Substitutions in an antibody Fv modelled against ribonuclease VapC22

The target was ribonuclease VapC22 from Rhodobacterales, possibly just one domain of it: MSRYLLDTHAWAFLHLDRSRMPVATLQTLEQADEIFISPISAFEIAQKVRIGKWPEAAPLLTRFAELVGRDGTREATLTAEISLHAGVMDWPHRDPFDRILAATAEVLDLTLVTMDRAFATRSGLRTFW

The starting Fv, with its heavy chain (HC) and light chain (LC) each numbered sequentially, was: VH: QVQLQQSGPELVRPGVSVKISCKGSGYKFTDYLMHWVKQSHAESLEWIGVIIPNNGKTNYNQKFKDKATMTVDISSSTAYLELARLTSEDSAIYYCARFQSKYGDESYWGQGTLVTVSS VL: DIVMTQTPKFLLVSAGDKVTITCKASQSILEDLTWYQQKPGQSPKLLIYYDDTRATGVPDRFTGSGYGTDFTFTISTVQAEDLAVYFCQQEFSRTDTFGGGTKVEIK

Computed backbone of the complex, before any changes:
């Protein structure tokens, strides 16, 4: 059973510019049983747009619910369990968004779709790109 | 006191292979990716690839896929770069490196290993 | 692969001059751009990462700016010890690439 969590950039590219994603990645996602997006990715996009670090993502702010419903992507629950796990993980990677995404994937038993090689240093985390 | 200590210079003949070492100390070796970079001259840096020490998986720059082999020995906290069938075009300085992250400026480079292929 | 086009290749300047180096990416890398300094006989040294974040201990005369495909590195008042080759690097894609380098010499 193929169950994926999109990282923030993977979800954004899926909707803004699919040419940034490998053809094999797109094909795999088309055949997936479940695809998830985290609420923390909505926060990350909103913050980066607000501070001027990702202006082209601005359309995603107003269309988030539409795009999630339209593409069949489910919103992963961000629980206190996931947040606590992200905070205490014995992983020196300090990016709080990445830690929450890794924790989400671990607690919910998902494969994280990401181009970021840093996730490979988290033992036991499954990644795909 | 993070340190990446590389093996000494190599003077080799064409067609021979060479294996360069990079010993990491002062940190948990398996927590960080190890990169390799080639410098052919002062104004030329080329990324060779990256290895994940905890499982040995690699991602190579396609240019170097048939030339370079990256491995690690976790027990000695040492990464290796093997270069096959050397030609004069392989003469360069080779660096191992640990790159910074978004929330940390911890970037460490080895001192470099000079490989000279005499024709 | 994302091609990083770095200009100029060479600068001969006087102490106190402003140095400006640009890197252009063949496709957007957002803010994921790193600048290195390499002095003669030394390994590369991190100056600036994630476009505009100065590494610890790097003087404030070194600045970075830009976004997407167009990035600029500036030395506001160049000093004799700034003689080096400067490189940009992207790690956004799965294959890292460097700019072609800029050699800065001081008169």
């Amino acid at each position: 059973m193929s169950r994926y969590l999109l990282d923030t950039h993977a979800w954004a590219f899926l909707h803004l510019d699919r040419s940034r994603m490998p053809v094999a990645t797109l094909q795999t996602l088309e055949q997936a049983d479940e695809i998830f997006i985290s609420p923390i990715s909505a926060f990350e996009i909103a913050q980066k747009v607000r501070i001027g670090k990702w202006p082209e993502a601005a359309p995603l702010l107003t269309r988030f619910a539409e795009l999630v419903g339209r593409d069949g992507t489910r919103e992963a629950t961000l629980t206190a369990e996931i947040s606590l796990h992200a905070g205490v993980m014995d992983w020196p990677h300090r990016d709080p968004f990445d830690r929450i995404l890794a924790a989400t994937a671990e607690v919910l038993d998902l494969t994280l779709v990401t181009m970021d090689r840093a996730f490979a240093t988290r033992s036991g985390l499954r990644t795909f790109w | 006191q993070v340190q990446l200590q590389q093996s000494g210079p190599e003077l080799v003949r064409p067609g021979v292979s060479v294996k360069i070492s990079c010993k990491g100390s002062g940190y948990k070796f398996t927590d960080y990716l190890m990169h390799w970079v080639k410098q052919s001259h002062a104004e030329s840096l080329e990324w060779i690839g990256v290895i994940i020490p905890n499982n040995g998986k690699t991602n190579y720059n396609q240019k170097f896929k048939d030339k370079a082999t990256m491995t690690v020995d976790i027990s000695s906290s040492t990464a290796y770069l093997e270069l096959a069938r050397l030609t004069s075009e392989d003469s360069a300085i080779y660096y191992c490196a640990r790159f910074q992250s978004k929330y940390g400026d911890e970037s460490y480079w080895g001192q470099g290993t000079l490989v000279t292929v005499s024709s | 692969d994302i091609v990083m086009t770095q200009t100029p290749k060479f600068l001969l300047v006087s102490a106190g001059d402003k140095v400006t180096i640009t890197c252009k990416a063949s496709q957007s890398i957002l803010e994921d751009l790193t600048w290195y300094q390499q002095k003669p006989g030394q390994s590369p040294k991190l100056l600036i990462y994630y476009d505009d974040t100065r590494a610890t201990g790097v003087p404030d005369r070194f600045t970075g700016s830009g976004y997407g495909t167009d990035f600029t590195f500036t030395i506001s008042t160049v000093q004799a010890e700034d003689l080096a080759v400067y490189f940009c690097q992207q790690e956004f894609s799965r294959t890292d690439t460097f700019g072609g380098g800029t050699k800065v010499e001081i008169k």

All structures and binding outcomes described here came from computational prediction, and none was measured.

1. The predicted interaction between the target and the HC N54→H mutant was essentially unaffected. In CDR-H2, the asparagine had only grazed target A120, T121 and S123. The histidine hydrogen bonded to the A120 backbone and rested against the other two, but across the interface LC R94 lost its backbone hydrogen bond to target R117. Gain and loss may have cancelled, and the starting design remained the running best.

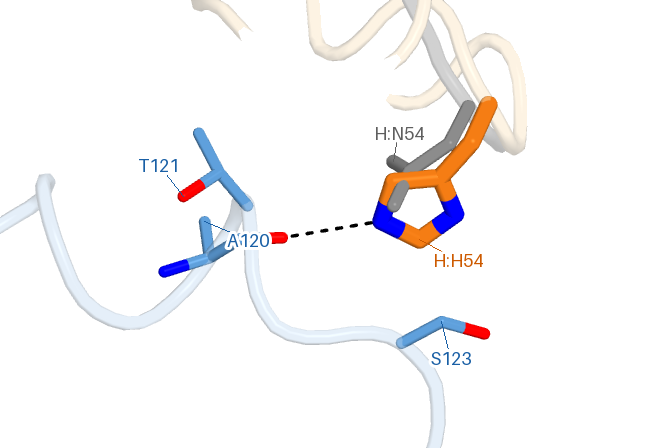
HC N54→H beside target A120, T121 and S123, with the old side chain in gray, the new one in orange and target residues in blue. Only one of the repeated predictions is pictured each time, with dashes for its possible hydrogen bonds; the text counts only contacts that most of the models share.

2. My read on LC I29→V was that it probably made no real difference to affinity. Neither side chain at this CDR-L1 position kept up a contact with the target, so trimming one methyl group had little to act on. The isoleucine stayed.

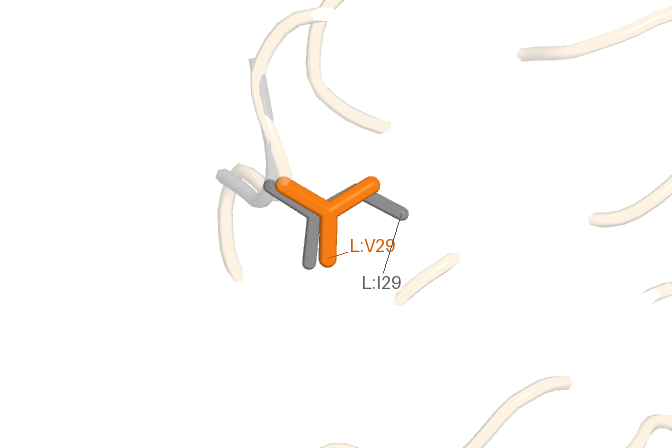
LC I29→V, with no target residue near enough to be drawn.

3. When LC F92→W was made, predicted binding was compromised. The phenylalanine in CDR-L3 had lain against target F13, R20 and M115. The tryptophan kept the first two and reached target H9 but let go of M115, while LC D51 lost its salt bridge to target K53. I suspect the larger ring fitted this partly hydrophobic patch less well and nudged the light chain out of position. The substitution was dropped.

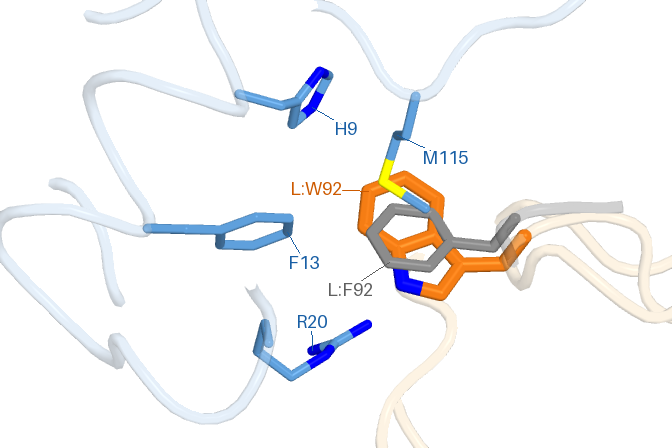
LC F92→W among target H9, F13, R20 and M115.

4. With LC R94→Q in place, modelled binding was stronger than for the running best. The CDR-L3 arginine had leaned on target W129 and hydrogen bonded through its own backbone to target R117. Glutamine preserved the W129 contact and traded that bond for one to the backbone of target M115. It also removed a positive charge from the neighbourhood of R117, which may have mattered as much as the new bond. This mutant became the running best.

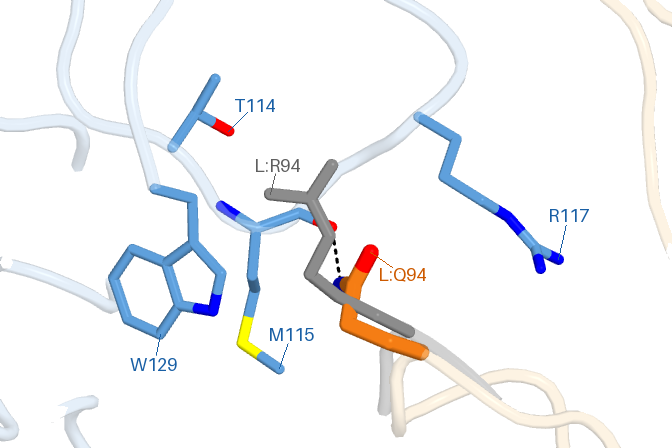
LC R94→Q with target T114, M115, R117 and W129.

5. The predicted interaction suffered badly in the HC L33→D mutant. The CDR-H1 leucine had packed against target R117 and T121, whereas the shorter aspartate hardly reached either. LC F92 also came away from target M115. Other contacts appeared, from HC V50 and LC Q94 to target R117 and from HC N54 to the backbone of target A120, but they did not compensate. The likely cost was replacing a well-seated nonpolar side chain with a charge that is expensive to strip of water. Leucine was retained.

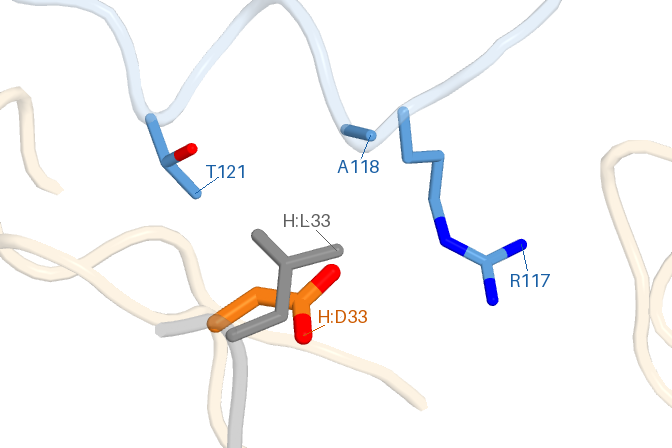
HC L33→D near target R117, A118 and T121.

6. LC T53→D probably left affinity where it was. This CDR-L2 position had no lasting contact with the target as either threonine or aspartate, so the added charge found no partner there. The running best was unchanged.

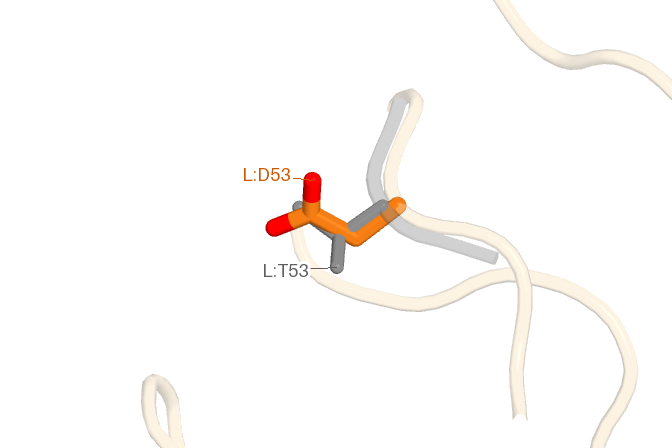
LC T53→D, where no target residue lies close enough to be shown.

7. Making HC S101→Q improved predicted binding. In CDR-H3, the serine had only brushed target H93. The longer glutamine extended along the same target loop to P92, H93 and R94, though it touched each lightly. It may have complemented the loop's shape better, but such faint contacts do not really explain the gain. It was carried forward alongside LC Q94.

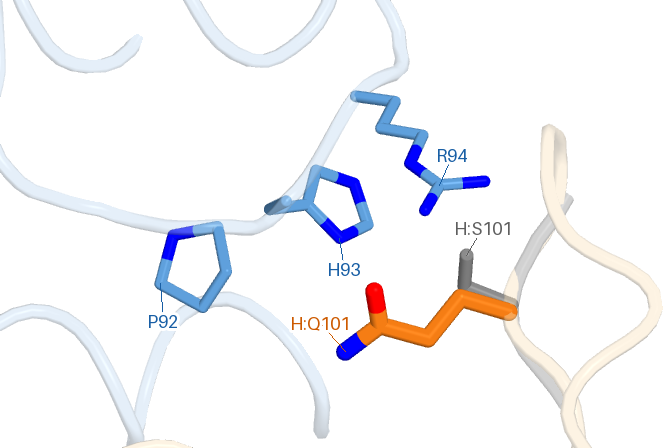
HC S101→Q next to target P92, H93 and R94.

8. With LC S93→D, computed binding was about the same as for the running best. The CDR-L3 serine had been in marginal contact with target R117, so an acid here might have paired with the arginine. In the model, however, the aspartate made no sustained contact at all. HC D31 picked up a backbone hydrogen bond to target T121 without evident benefit, and the serine was kept.

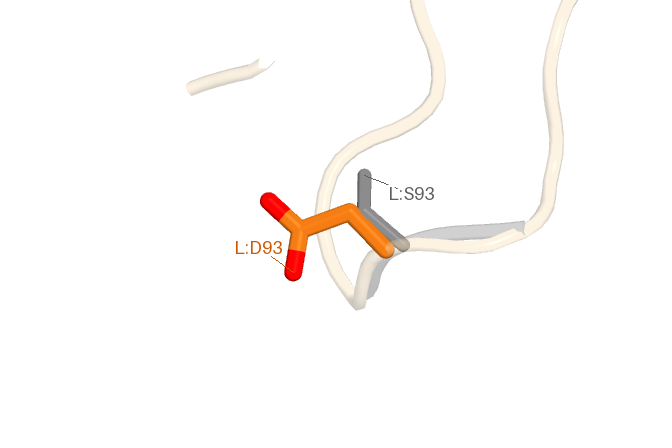
LC S93→D, with no target residue within drawing range.

9. The modelled interaction was largely unaffected by LC E91→Q. The CDR-L3 glutamate had formed a salt bridge with target R117, and its neutral counterpart only skimmed that residue. LC D96 also paired with R117, which may have made one of the two acids dispensable. With nothing gained, the glutamate remained.

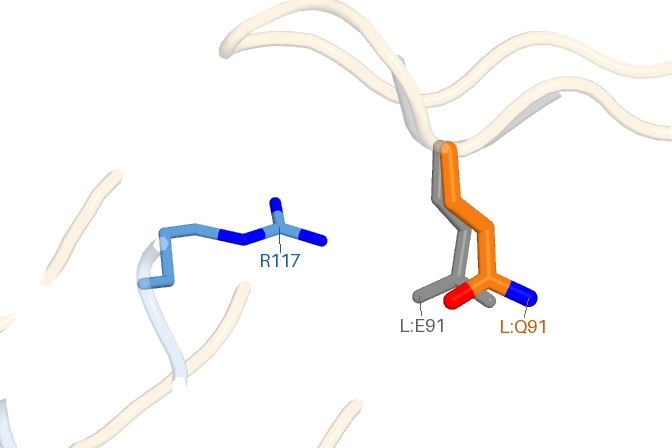
LC E91→Q beside target R117.

10. For LC Y50→L, my read was probably no real change in affinity. Tyrosine and leucine at this CDR-L2 position each made only glancing contact with target K53, so the aromatic ring seemed to contribute little. Two hydrogen bonds appeared on the heavy side, from the HC D31 backbone to target T121 and from HC N54 to the backbone of target A120, yet the outcome did not move. The substitution was not adopted.

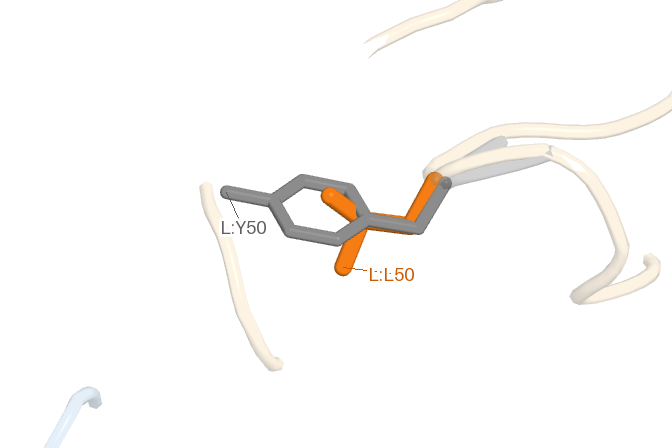
LC Y50→L, shown without target residues because none is close enough.

11. When HC L33→E was made, predicted binding was severely compromised. Unlike the aspartate in mutant 5, the glutamate did form a salt bridge with target R117, and the backbones of LC S93 and LC Q94 gained hydrogen bonds to the same arginine. But the leucine's packing against target R117 and T121 was gone. Since both acids fared so poorly, I inferred that this spot needed nonpolar bulk more than charge complementarity, particularly as LC E91 and LC D96 already supplied R117 with counter-charges. Leucine again stayed.

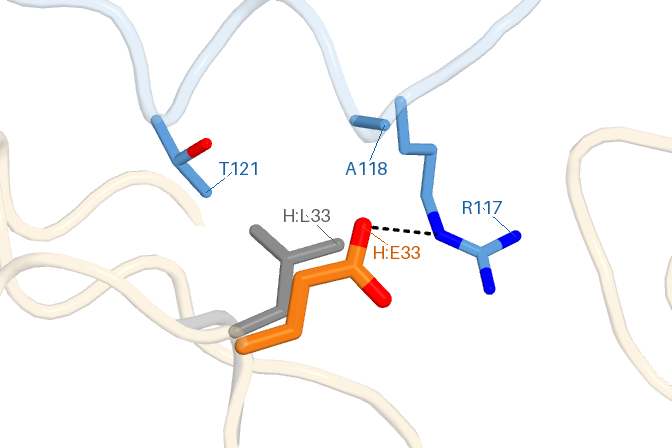
HC L33→E with target R117, A118 and T121.

12. With HC I52→G in place, modelled binding was far weaker than for the running best. The CDR-H2 isoleucine had sat on target A120, while glycine, lacking a side chain, only just met target P92 and T121. The surrounding contacts rearranged. HC D31 and HC Y32 both left target P92, with Y32 moving to target R94. HC L33 slid from target R117 to P92, and HC W47 came up against R117. The isoleucine apparently served as a prop that held the heavy chain in register, and it was kept.

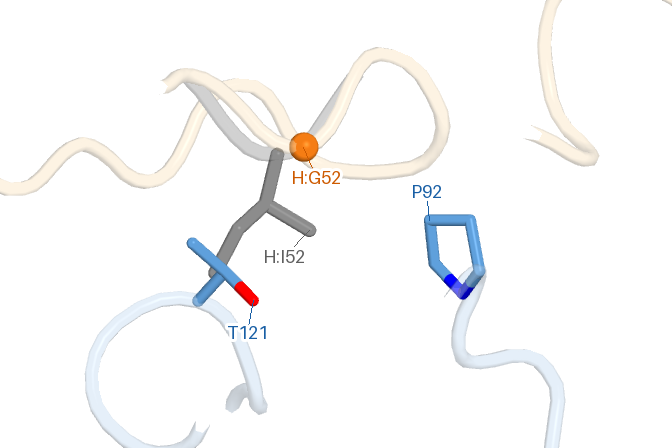
HC I52→G near target P92 and T121, with the old binder superposed on the new pose.

13. The predicted interaction suffered with HC H35→W. The CDR-H1 histidine had been just within reach of target R117, and the tryptophan made no stable target contact. LC E91 lost its salt bridge to R117 and LC Q94 lost its packing on target W129, although new backbone hydrogen bonds ran from LC Q94 to R117 and from HC D31 to target T121. This position usually lies near the junction of the two variable domains, so the bulky ring may have disturbed CDR-L3 indirectly. The histidine was retained.

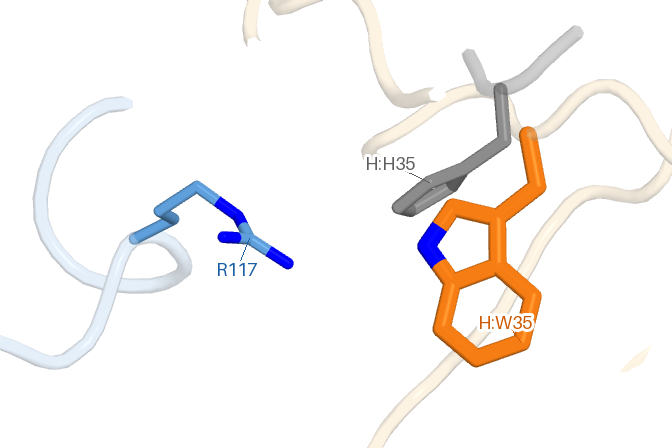
HC H35→W in the vicinity of target R117.

14. My read on LC L30→I was a probable gain in affinity. Both isomers packed against target W54 from CDR-L1, and the differences lay around them. LC Q27 settled against target R20, LC S28 gained a hydrogen bond to target E56, and the backbone of framework residue LC G66 bonded to target K53. Meanwhile LC Y67 gave up its hydrogen bond and packing with E56. The β-branched isoleucine may have seated the loop a little differently while preserving the hydrophobic contact. This mutant became the running best, carrying LC Q94 and HC Q101 with it.

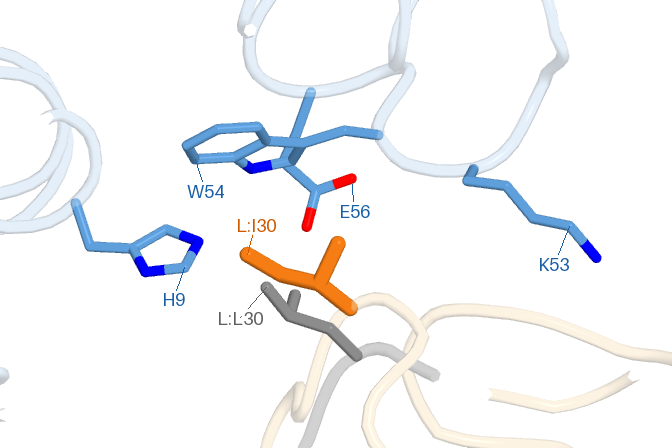
LC L30→I among target H9, K53, W54 and E56.

15. Making HC T30→S left predicted binding practically untouched. Neither residue at this CDR-H1 position engaged the target consistently. LC Q94 lost its hydrogen bond to the backbone of target M115 at no apparent cost, which suggested that this bond was not the whole reason for the gain in mutant 4. The threonine stayed.

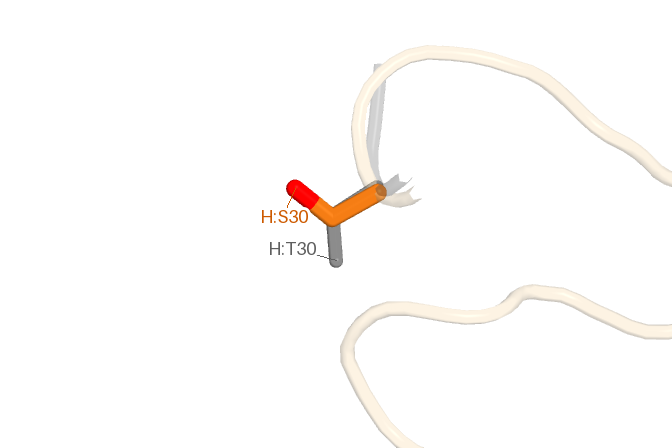
HC T30→S, with no target residue close enough to appear.

16. With LC D52→M, computed binding was about level with the running best. The CDR-L2 aspartate had made a salt bridge to target K53, which the methionine merely brushed. Neighbouring LC D51 was still available to that lysine, and the backbones of HC Y103 and HC G104 gained hydrogen bonds to target R94. Either could have cushioned the loss. The substitution was not taken forward.

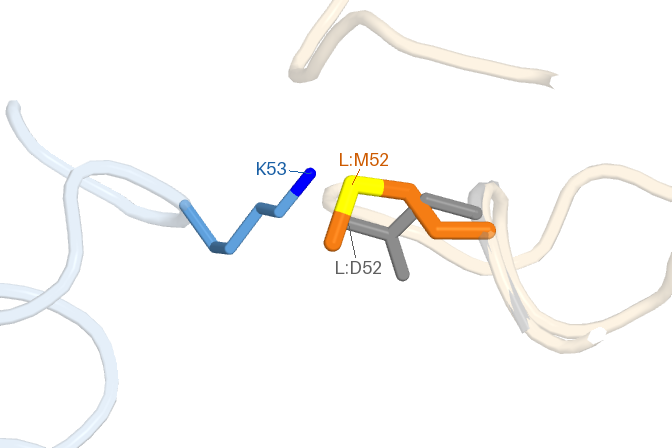
LC D52→M beside target K53.

17. The modelled interaction suffered in the LC S28→D mutant. The CDR-L1 serine had hydrogen bonded to target R20 through its backbone and had also bonded to target E56. Aspartate kept the backbone bond but set a negative charge close to E56, and LC Q27 no longer packed against R20. Turning a hydrogen bond into a repulsion was the most plausible cause, and the serine was retained.

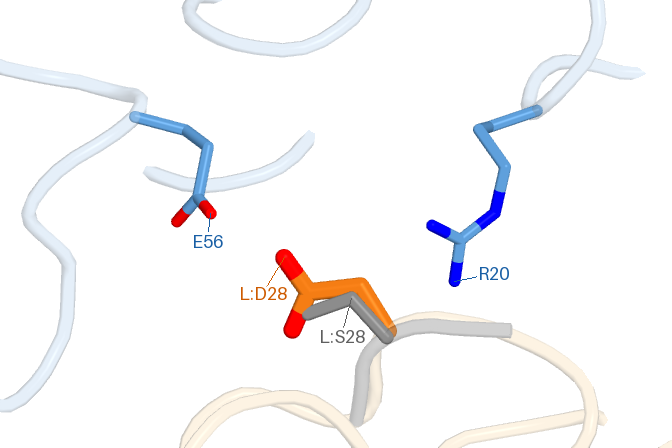
LC S28→D with target R20 and E56.

The best design overall was mutant 14, which combined LC R94→Q, HC S101→Q and LC L30→I. It was predicted to bind far better than the starting Fv, with a confidently modelled interface. Its sequence was: VH: QVQLQQSGPELVRPGVSVKISCKGSGYKFTDYLMHWVKQSHAESLEWIGVIIPNNGKTNYNQKFKDKATMTVDISSSTAYLELARLTSEDSAIYYCARFQQKYGDESYWGQGTLVTVSS VL: DIVMTQTPKFLLVSAGDKVTITCKASQSIIEDLTWYQQKPGQSPKLLIYYDDTRATGVPDRFTGSGYGTDFTFTISTVQAEDLAVYFCQQEFSQTDTFGGGTKVEIK

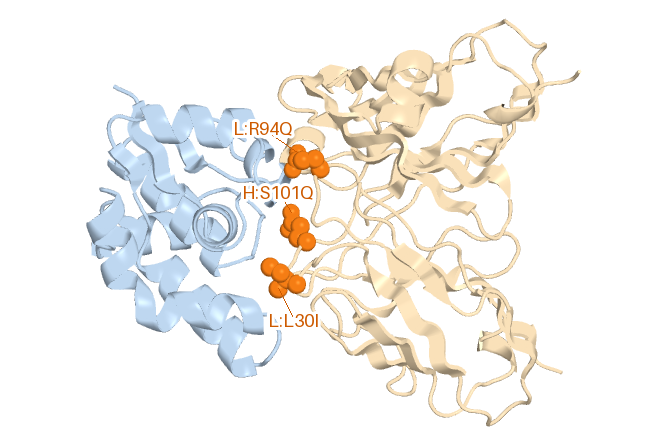
The whole final complex, with the target in pale blue, the binder in pale orange and the side chains that differ from the start as orange spheres.

Taken together, the predictions favored well-fitted nonpolar side chains at the main packing sites. HC L33 against target R117 and T121, and HC I52 against target A120, looked the most important. On the light chain, phenylalanine was preferred to tryptophan at LC 92, against target H9, F13 and M115, and isoleucine to leucine at LC 30, against target W54. Neutral polar residues suited the other sensitive positions: glutamine at LC 94 by target M115 and W129, glutamine at HC 101 by target H93, and serine at LC 28 by target R20 and E56.

Paired acids met the target's basic residues, LC E91 and LC D96 at R117 and LC D51 and LC D52 at K53, although one acid of either pair could be replaced alone with little predicted effect. The final model also had HC Y103 lying on target R94, D95 and P96, and salt bridges from HC K102 to target E44 and D95, from HC E106 to target R94 and from LC E31 to target K48, but none of these positions was varied.

The predictions argued against an acid at HC 33 even when it paired with target R117, an acid facing target E56, removal of the HC 52 side chain, and tryptophan at HC 35 or LC 92. Substitutions at positions with no lasting target contact brought no predicted benefit.